Side-chain replacements in a nanobody directed at a 10 kDa chaperonin

The site on this 10 kDa chaperonin, from a bacterium of the Terrabacteria group, mixes acidic and basic side chains with hydrophobic ones across several strands and loops. A binder must cover the nonpolar surface without leaving nearby charges short of partners. All structures and outcomes here come from prediction, and none has been measured.

Target: MIKPINDYVLLEEVMQETTTKSGIIVNTEEEPEDNIGLVVAVSDSVKNIKVNDKVIFESYHTKKVKHDGKEYLMISEKDILGIIE

Starting nanobody: QVQLVESGGGSVQAGGSLRLSCAASGSISSFYVMGWFRQAPGKEREGVAALIVATGSTYYANSVKGRFTVSLDNAKNTVYLQMNSLKPEDTALYYCAAATKIYENFLNPGRYDYWGQGTQVTVSA

Predicted complex (target, then binder):
């Protein structure tokens, strides 16, 4: 497990439920970008975001990281725009 | 490529308990969500329980809350479903499933990529 530092937060991206375009979709990987993430770890200095929160984040400042065959997003707390309740 | 194998099914009287196991051929830590689903005769497959691999958070269908518990043993690479206070309505073929992405509805069978062959649970009155 990656442990974030320096006010960083570790996310797993939450994919948007897409409306299937008819029954003809074949081999499509395209999904809408809603920039929603599930918080899987937080640095010790992060106080307003907890593990298992769903958050809206600024994708422009995210860092994609692959670890143990799984992809994560690393982002500074200040670039998290909100918690979805 | 990845195989999920359920075990622990069987017949039990109402009020009884069973524990289902789901062993994975690959590392469960590479999946995002593990889920349990069931299908009764004449009904659609429905979500029973789900576990977020990274956080351990669990989700349950309302019909099983308080009676069923999903858990993960990373060392044994196995997911469990503990079923207590069983009712005849719980009779179904139970499936283990794994997801390689996270979507909002953790109990949606359409969002799981790998499936076991199922194990039968029969609860008599």
């Amino acid at each position: 497990m990656i442990k974030p530092i320096n006010d960083y937060v570790l996310l797993e991206e939450v994919m948007q439920e897409t409306t299937t375009k008819s029954g003809i979709i074949v081999n499509t990987e395209e999904e809408p970008e809603d920039n929603i993430g599930l918080v899987v770890a937080v640095s010790d200095s992060v106080k307003n975001i907890k593990v298992n929160d769903k958050v809206i984040f600024e994708s422009y400042h995210t860092k994609k990281v692959k670890h143990d065959g799984k992809e994560y997003l690393m982002i500074s707390e200040k670039d998290i725009l909100g918690i979805i309740e | 490529q990845v195989q999920l194998v359920e075990s622990g099914g069987g017949s039990v009287q109402a009020g009884g308990s069973l524990r289902l196991s789901c062993a994975a051929s690959g590392s469960i830590s590479s999946f995002y969500v593990m889920g349990w689903f069931r299908q009764a005769p004449g009904k659609e497959r429905e979500g029973v329980a789900a576990l977020i691999v990274a956080t351990g958070s669990t989700y349950y269908a309302n019909s099983v809350k308080g009676r069923f518990t999903v858990s993960l043993d990373n060392a044994k690479n196995t997911v469990y479903l503990q079923m207590n206070s069983l009712k005849p309505e719980d009779t179904a073929l139970y499936y283990c499933a794994a997801a390689t992405k996270i979507y909002e509805n953790f109990l949606n069978p359409g969002r799981y990529d790998y499936w076991g062959q199922g194990t039968q649970v029969t609860v008599s009155a």

Numbering is sequential along each chain, not by an antibody scheme. Initially, the nanobody's CDR1 loop meets target E12, K70 and E71, CDR2 meets V40, V51 and N52, and CDR3 meets E12, V14 through E17, and K54. Replacements are always in the binder, and each mutant is built on and compared with the best design so far, the reference.

1. The mutant carries I to L at positions 52 (CDR2) and 102 (CDR3). I52 grazes target L38, while I102 packs against target E12 and V14 and shares a backbone hydrogen bond with M15. Predicted affinity rises, and this becomes the reference. L102 keeps those contacts and reaches target L38, while L52 remains peripheral. Binder S29 trades its bond to target K70 for the D68 backbone, and binder S30 meets G69. Better hydrophobic packing may contribute, though the replacements are not separated.

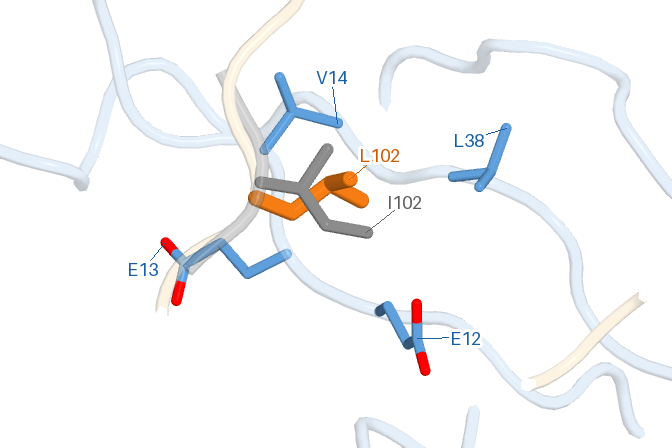
I to L at position 102 beside target E12, V14 and L38, with the old side chain gray, the new one orange and target residues blue. Only one of the repeated predictions is pictured each time, with dashes for its possible hydrogen bonds; the description keeps to bonds found in a majority of the models.

2. The replacements are Y to F at position 32, A to S at 54 and S to A at 57. Y32 rests on target E12 and K70 and hydrogen-bonds to the E71 backbone, A54 touches V40, and S57 bonds to N52. Predicted affinity is essentially unchanged, so the reference stays. F32 and A57 lose their hydrogen bonds, while S54 bonds to target E12 and K70. These changes may cancel.

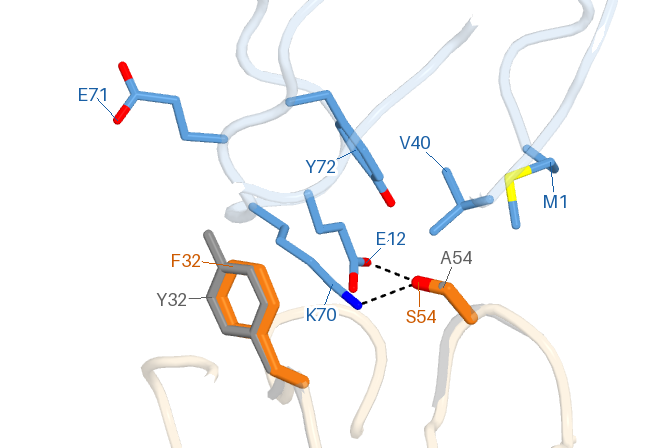
A to S at position 54 and Y to F at 32, near target E12, V40, K70 and E71.

3. S to L at position 29 accompanies Y to N at 103. S29 bonds to the target D68 backbone, and Y103 lies against M15. The mutant ranks lower. L29 makes a backbone bond to target K70 instead, binder S30 leaves G69, and N103 only brushes M15 and Q16. A small amide probably covers methionine poorly, but the CDR1 shift could also matter.

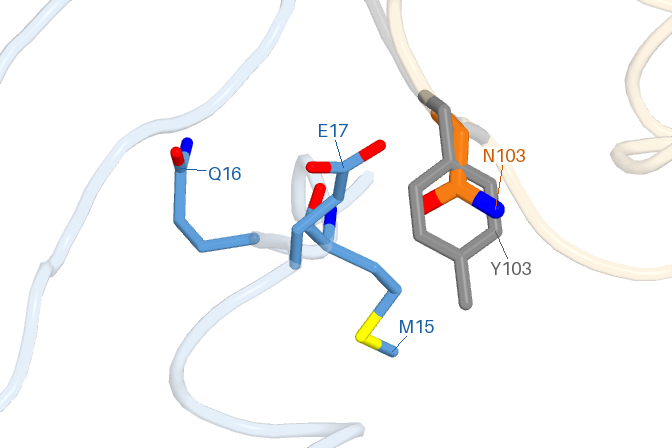
Y to N at position 103, with target M15, Q16 and E17.

4. This mutant combines S to N at position 29, Y to H at 103 and R to K at 111. The original residues contact target D68, M15 and, through a salt bridge, E17, respectively. It is expected to be a weaker binder. H103 and K111 preserve their contacts, but CDR1 again gives up target D68 and G69 for a bond to K70. That shift or the smaller ring at 103 could be responsible.

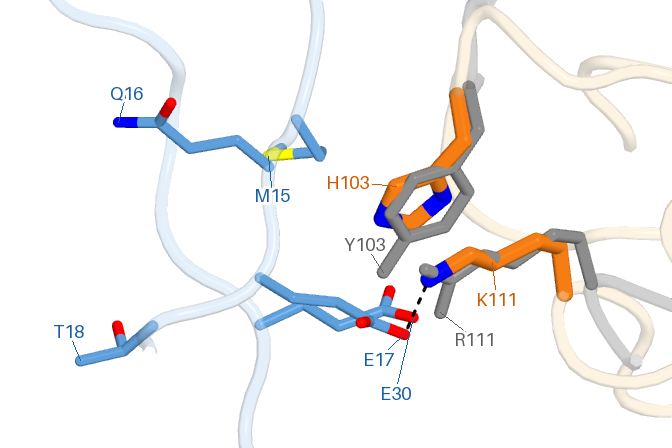
Y to H at position 103 and R to K at 111, near target M15 and E17.

5. A to Q at position 54, T to L at 55 and N to H at 105 are tested together. A54 and T55 touch target V40, T55 also meets V51 and bonds to N52, and N105 has no stable contact. The prediction is about level, and the reference stands. Q54 reaches target M1 and bonds to Y72, L55 packs against L38, V40 and N52, and H105 touches E17. Losing the threonine's hydrogen bond may offset these additions.

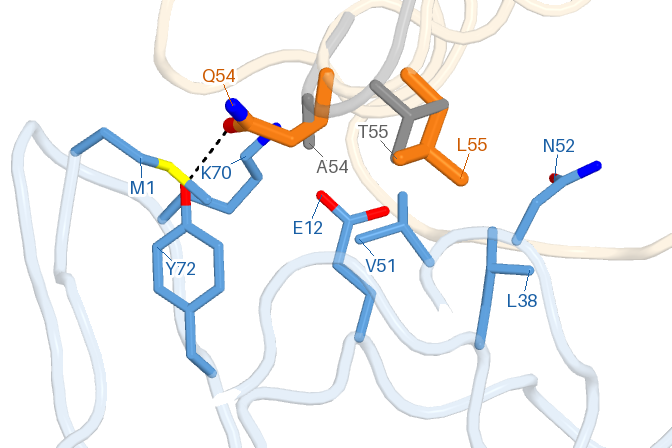
T to L at position 55 and A to Q at 54, among target M1, L38, N52 and Y72.

6. The replacements are S to I at position 30, L to W at 52 and T to M at 55. S30 touches target G69, L52 skims L38 and N52, and T55 contacts V40, V51 and N52. Predicted affinity hardly moves, and nothing is retained. I30 still touches target G69, while W52 bonds to E12 and spreads over L38 through V40 and N52. M55 lacks the N52 bond and binder E104 packs less against target K54, possibly balancing the broader coverage.

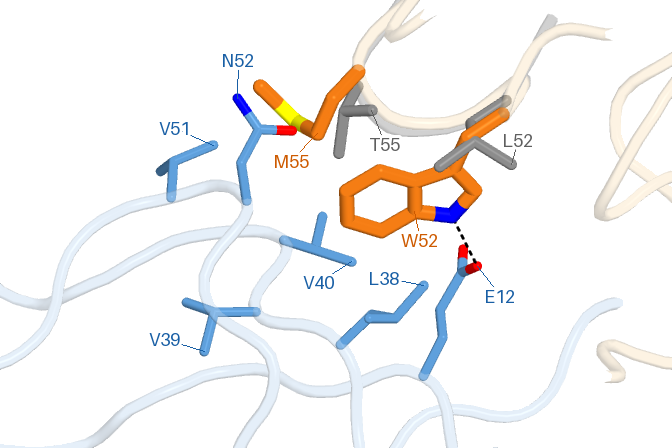
L to W at position 52 and T to M at 55, with target E12, L38, V40 and N52.

7. Here the replacements are L to I at position 52, E to P at 104 and D to N at 113. L52 is marginal, E104 forms a salt bridge with target K54, and D113 has no steady partner. The mutant ranks alongside the reference, which is kept. I52 packs against target L38, P104 meets V14 and E17, and N113 stays unengaged. The salt bridge appears replaceable, perhaps because new packing compensates.

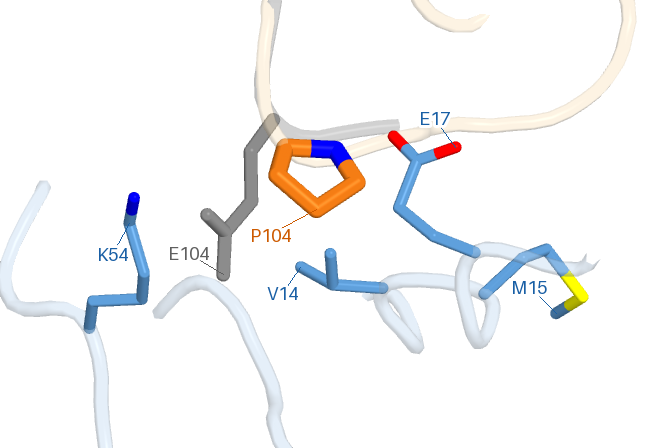
E to P at position 104, near target V14, E17 and K54.

8. Y to R at position 32 is paired with L to I at 52. Y32 contacts target E12, K70 and E71, whereas L52 scarcely reaches L38 and N52. Predicted affinity falls. R32 forms a salt bridge with target E12 and keeps the other partners, I52 stays marginal, and CDR1 loses D68 and G69. Charge pairing may be a poor substitute for an aromatic ring, especially beside the positive target K70.

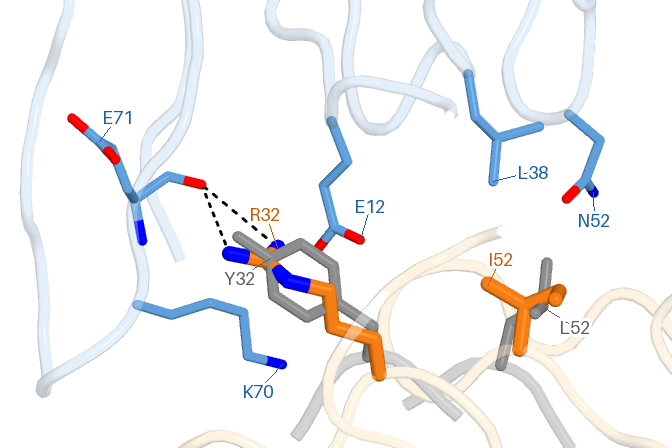
Y to R at position 32 and L to I at 52, with target E12, L38, K70 and E71.

9. The mutant has S to N at position 30, A to H at 54 and Y to I at 103. The original residues rest on target G69, V40 and M15, respectively. It comes out far behind in the prediction. No reliable binding arrangement emerges, so contacts cannot explain the loss.

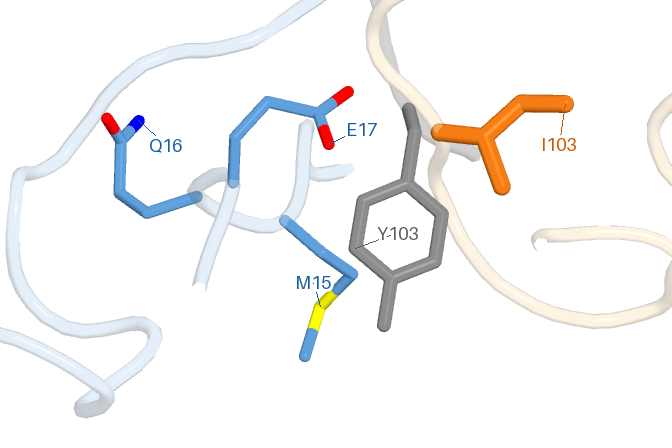
Y to I at position 103, laid onto the reference pose beside target M15, Q16 and E17.

10. Y to I at position 32 joins A to T at 54. Y32 spans target E12, K70 and E71, and A54 sits against V40. Predicted affinity is lower. T54 adds target M1 and a bond to E12, but I32 retains only E12. Binder S30, F31 and K101 also lose contacts, although S29 and T55 gain some. A branched aliphatic side chain may support CDR1 less well than a flat ring.

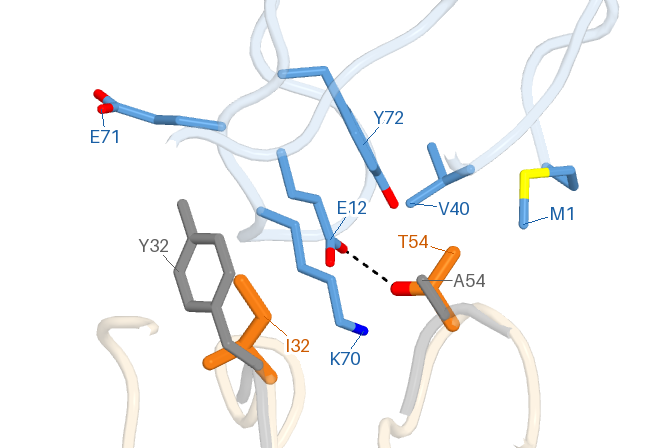
A to T at position 54 and Y to I at 32, near target M1, E12, V40 and K70.

11. CDR1 receives S to N at position 29, S to E at 30 and Y to H at 32. The original residues engage target D68, G69, and the E12, K70 and E71 patch, respectively. The mutant is expected to be a much weaker binder. N29 and E30 barely reach the target, and H32 bonds to target E12 but loses E71. The loop probably loosens, with E30 perhaps repelled by target D68.

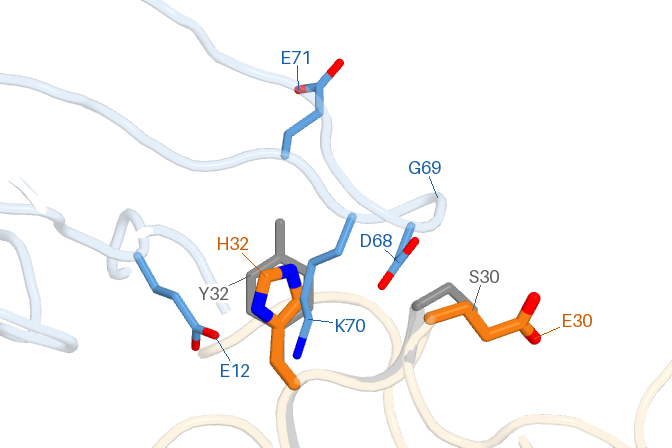
Y to H at position 32 and S to E at 30, beside target E12, D68, K70 and E71.

12. The replacements are S to Q at position 30, S to A at 57 and F to Y at 106. S30 touches target G69, S57 bonds to N52, and F106 lacks a lasting contact. The mutant comes out ahead in the prediction and becomes the reference. Q30 and A57 make only glancing contacts and Y106 has no steady partner, while binder L52 settles against target L38. These contacts do not readily explain the gain.

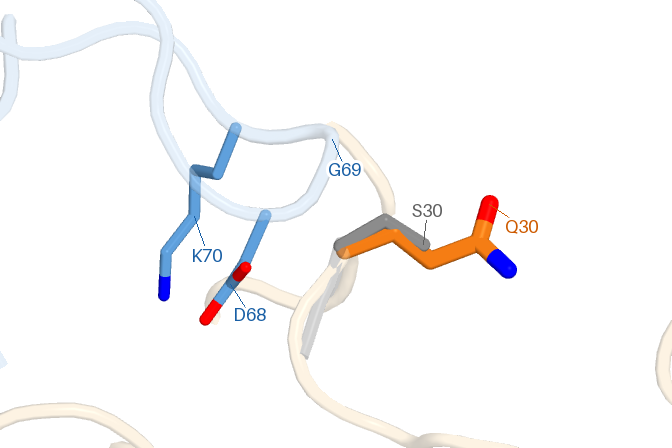
S to Q at position 30, with target D68, G69 and K70.

13. A to S at position 54 is combined with E to N at 104 and G to E at 110. A54 touches target V40, E104 pairs with K54, and G110 has no regular contact. Predicted affinity is higher, and all three replacements enter the reference. S54 keeps target V40 and bonds to E12 and K70, N104 and binder Y106 both bond to target K54, and E110 remains free. Neutral polar groups plausibly suit these charges, though S54 brought no net gain within mutant 2.

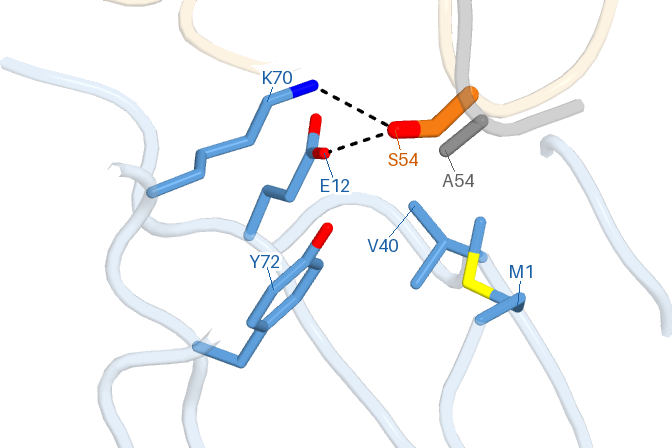
A to S at position 54, among target E12, V40 and K70.

14. This mutant carries Y to N at position 32, S to D at 54 and T to A at 55. Y32 and S54 both engage target E12 and K70, while T55 covers L38, V40, V51 and N52. Predicted affinity falls sharply. The complex cannot be placed with confidence, so any cause is conjectural: smaller side chains would remove packing, and D54 could repel target E12.

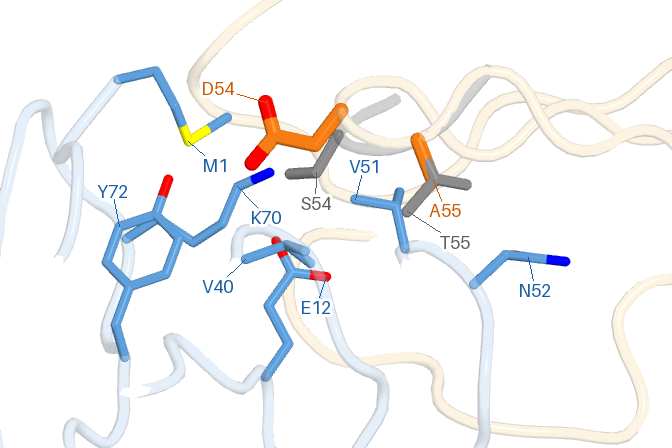
T to A at position 55 and S to D at 54, laid onto the reference pose near target E12, V40 and N52.

15. S to R at position 29 comes with Y to L at 103. S29 bonds to the target D68 backbone, and Y103 covers M15. The mutant ranks much lower. R29 switches to a backbone bond with target K70, L103 touches M15 and Q16, and binder Y106 loses target K54. Either replacement might disturb the seating of the loops.

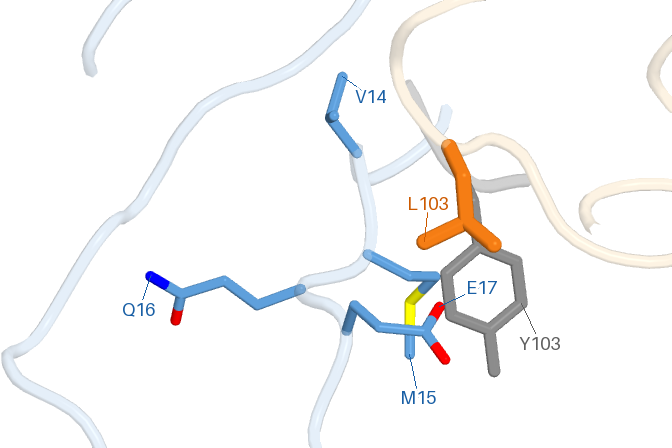
Y to L at position 103, beside target M15 and Q16.

16. The replacements are S to Q at position 54, L to I at 102 and Y to F at 106. S54 bonds to target E12 and K70, L102 packs against V14 and L38, and Y106 bonds to target K54. Predicted affinity is far lower. Q54 keeps target K70 and reaches M1 and Y72 but loses E12. I102 exchanges target L38 for E12, binder T55 also leaves L38, and F106 lacks the hydroxyl for target K54. Since Q54 was tolerated in mutant 5, the losses probably act together.

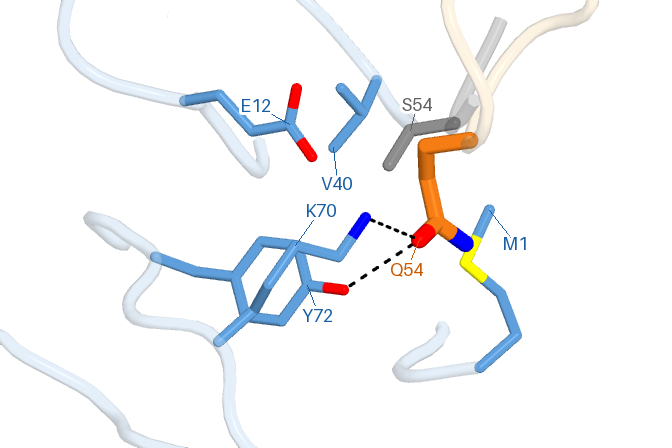
S to Q at position 54, near target M1, E12, K70 and Y72.

Mutant 13 is the best design overall and is expected to be a much stronger binder than the start, with a confidently modelled interface. It carries the replacements from mutants 1, 12 and 13.

Final nanobody: QVQLVESGGGSVQAGGSLRLSCAASGSISQFYVMGWFRQAPGKEREGVAALLVSTGATYYANSVKGRFTVSLDNAKNTVYLQMNSLKPEDTALYYCAAATKLYNNYLNPERYDYWGQGTQVTVSA

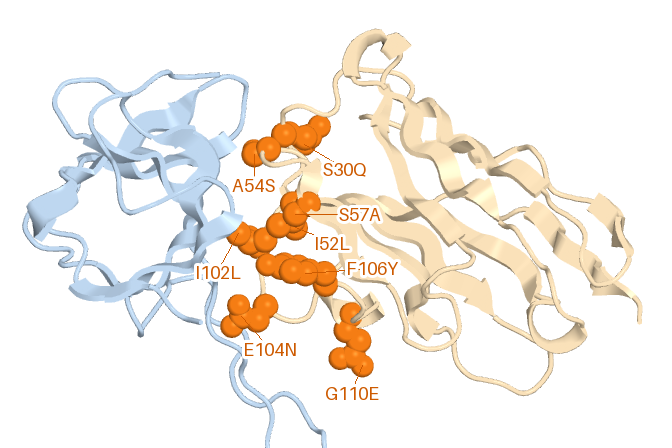
The final complex, with the target pale blue, the binder pale orange and side chains that differ from the start as orange spheres.

The predictions favor hydrophobic cover on target V14, L38 and V40, supplied by binder L52, T55 and L102, with the backbone of 102 bonded to target M15. Around this, they favor neutral hydrogen-bonding side chains: S29 for the target D68 backbone, S54 for E12 and K70, T55 and Y59 for N52, and N104 and Y106 for target K54. Binder R111 supplies a positive partner for target E17. A large aromatic ring is preferred at 32, against target E12 and K70, and tyrosine at 103, against M15.

The predictions disfavor replacing S29 or Y103, putting anything tested other than Y or F at 32, and probably placing an acid at 54 beside target E12. Extra bulk in CDR2 brings no evident benefit. Because every mutant contains several replacements, these preferences are inferred from combinations.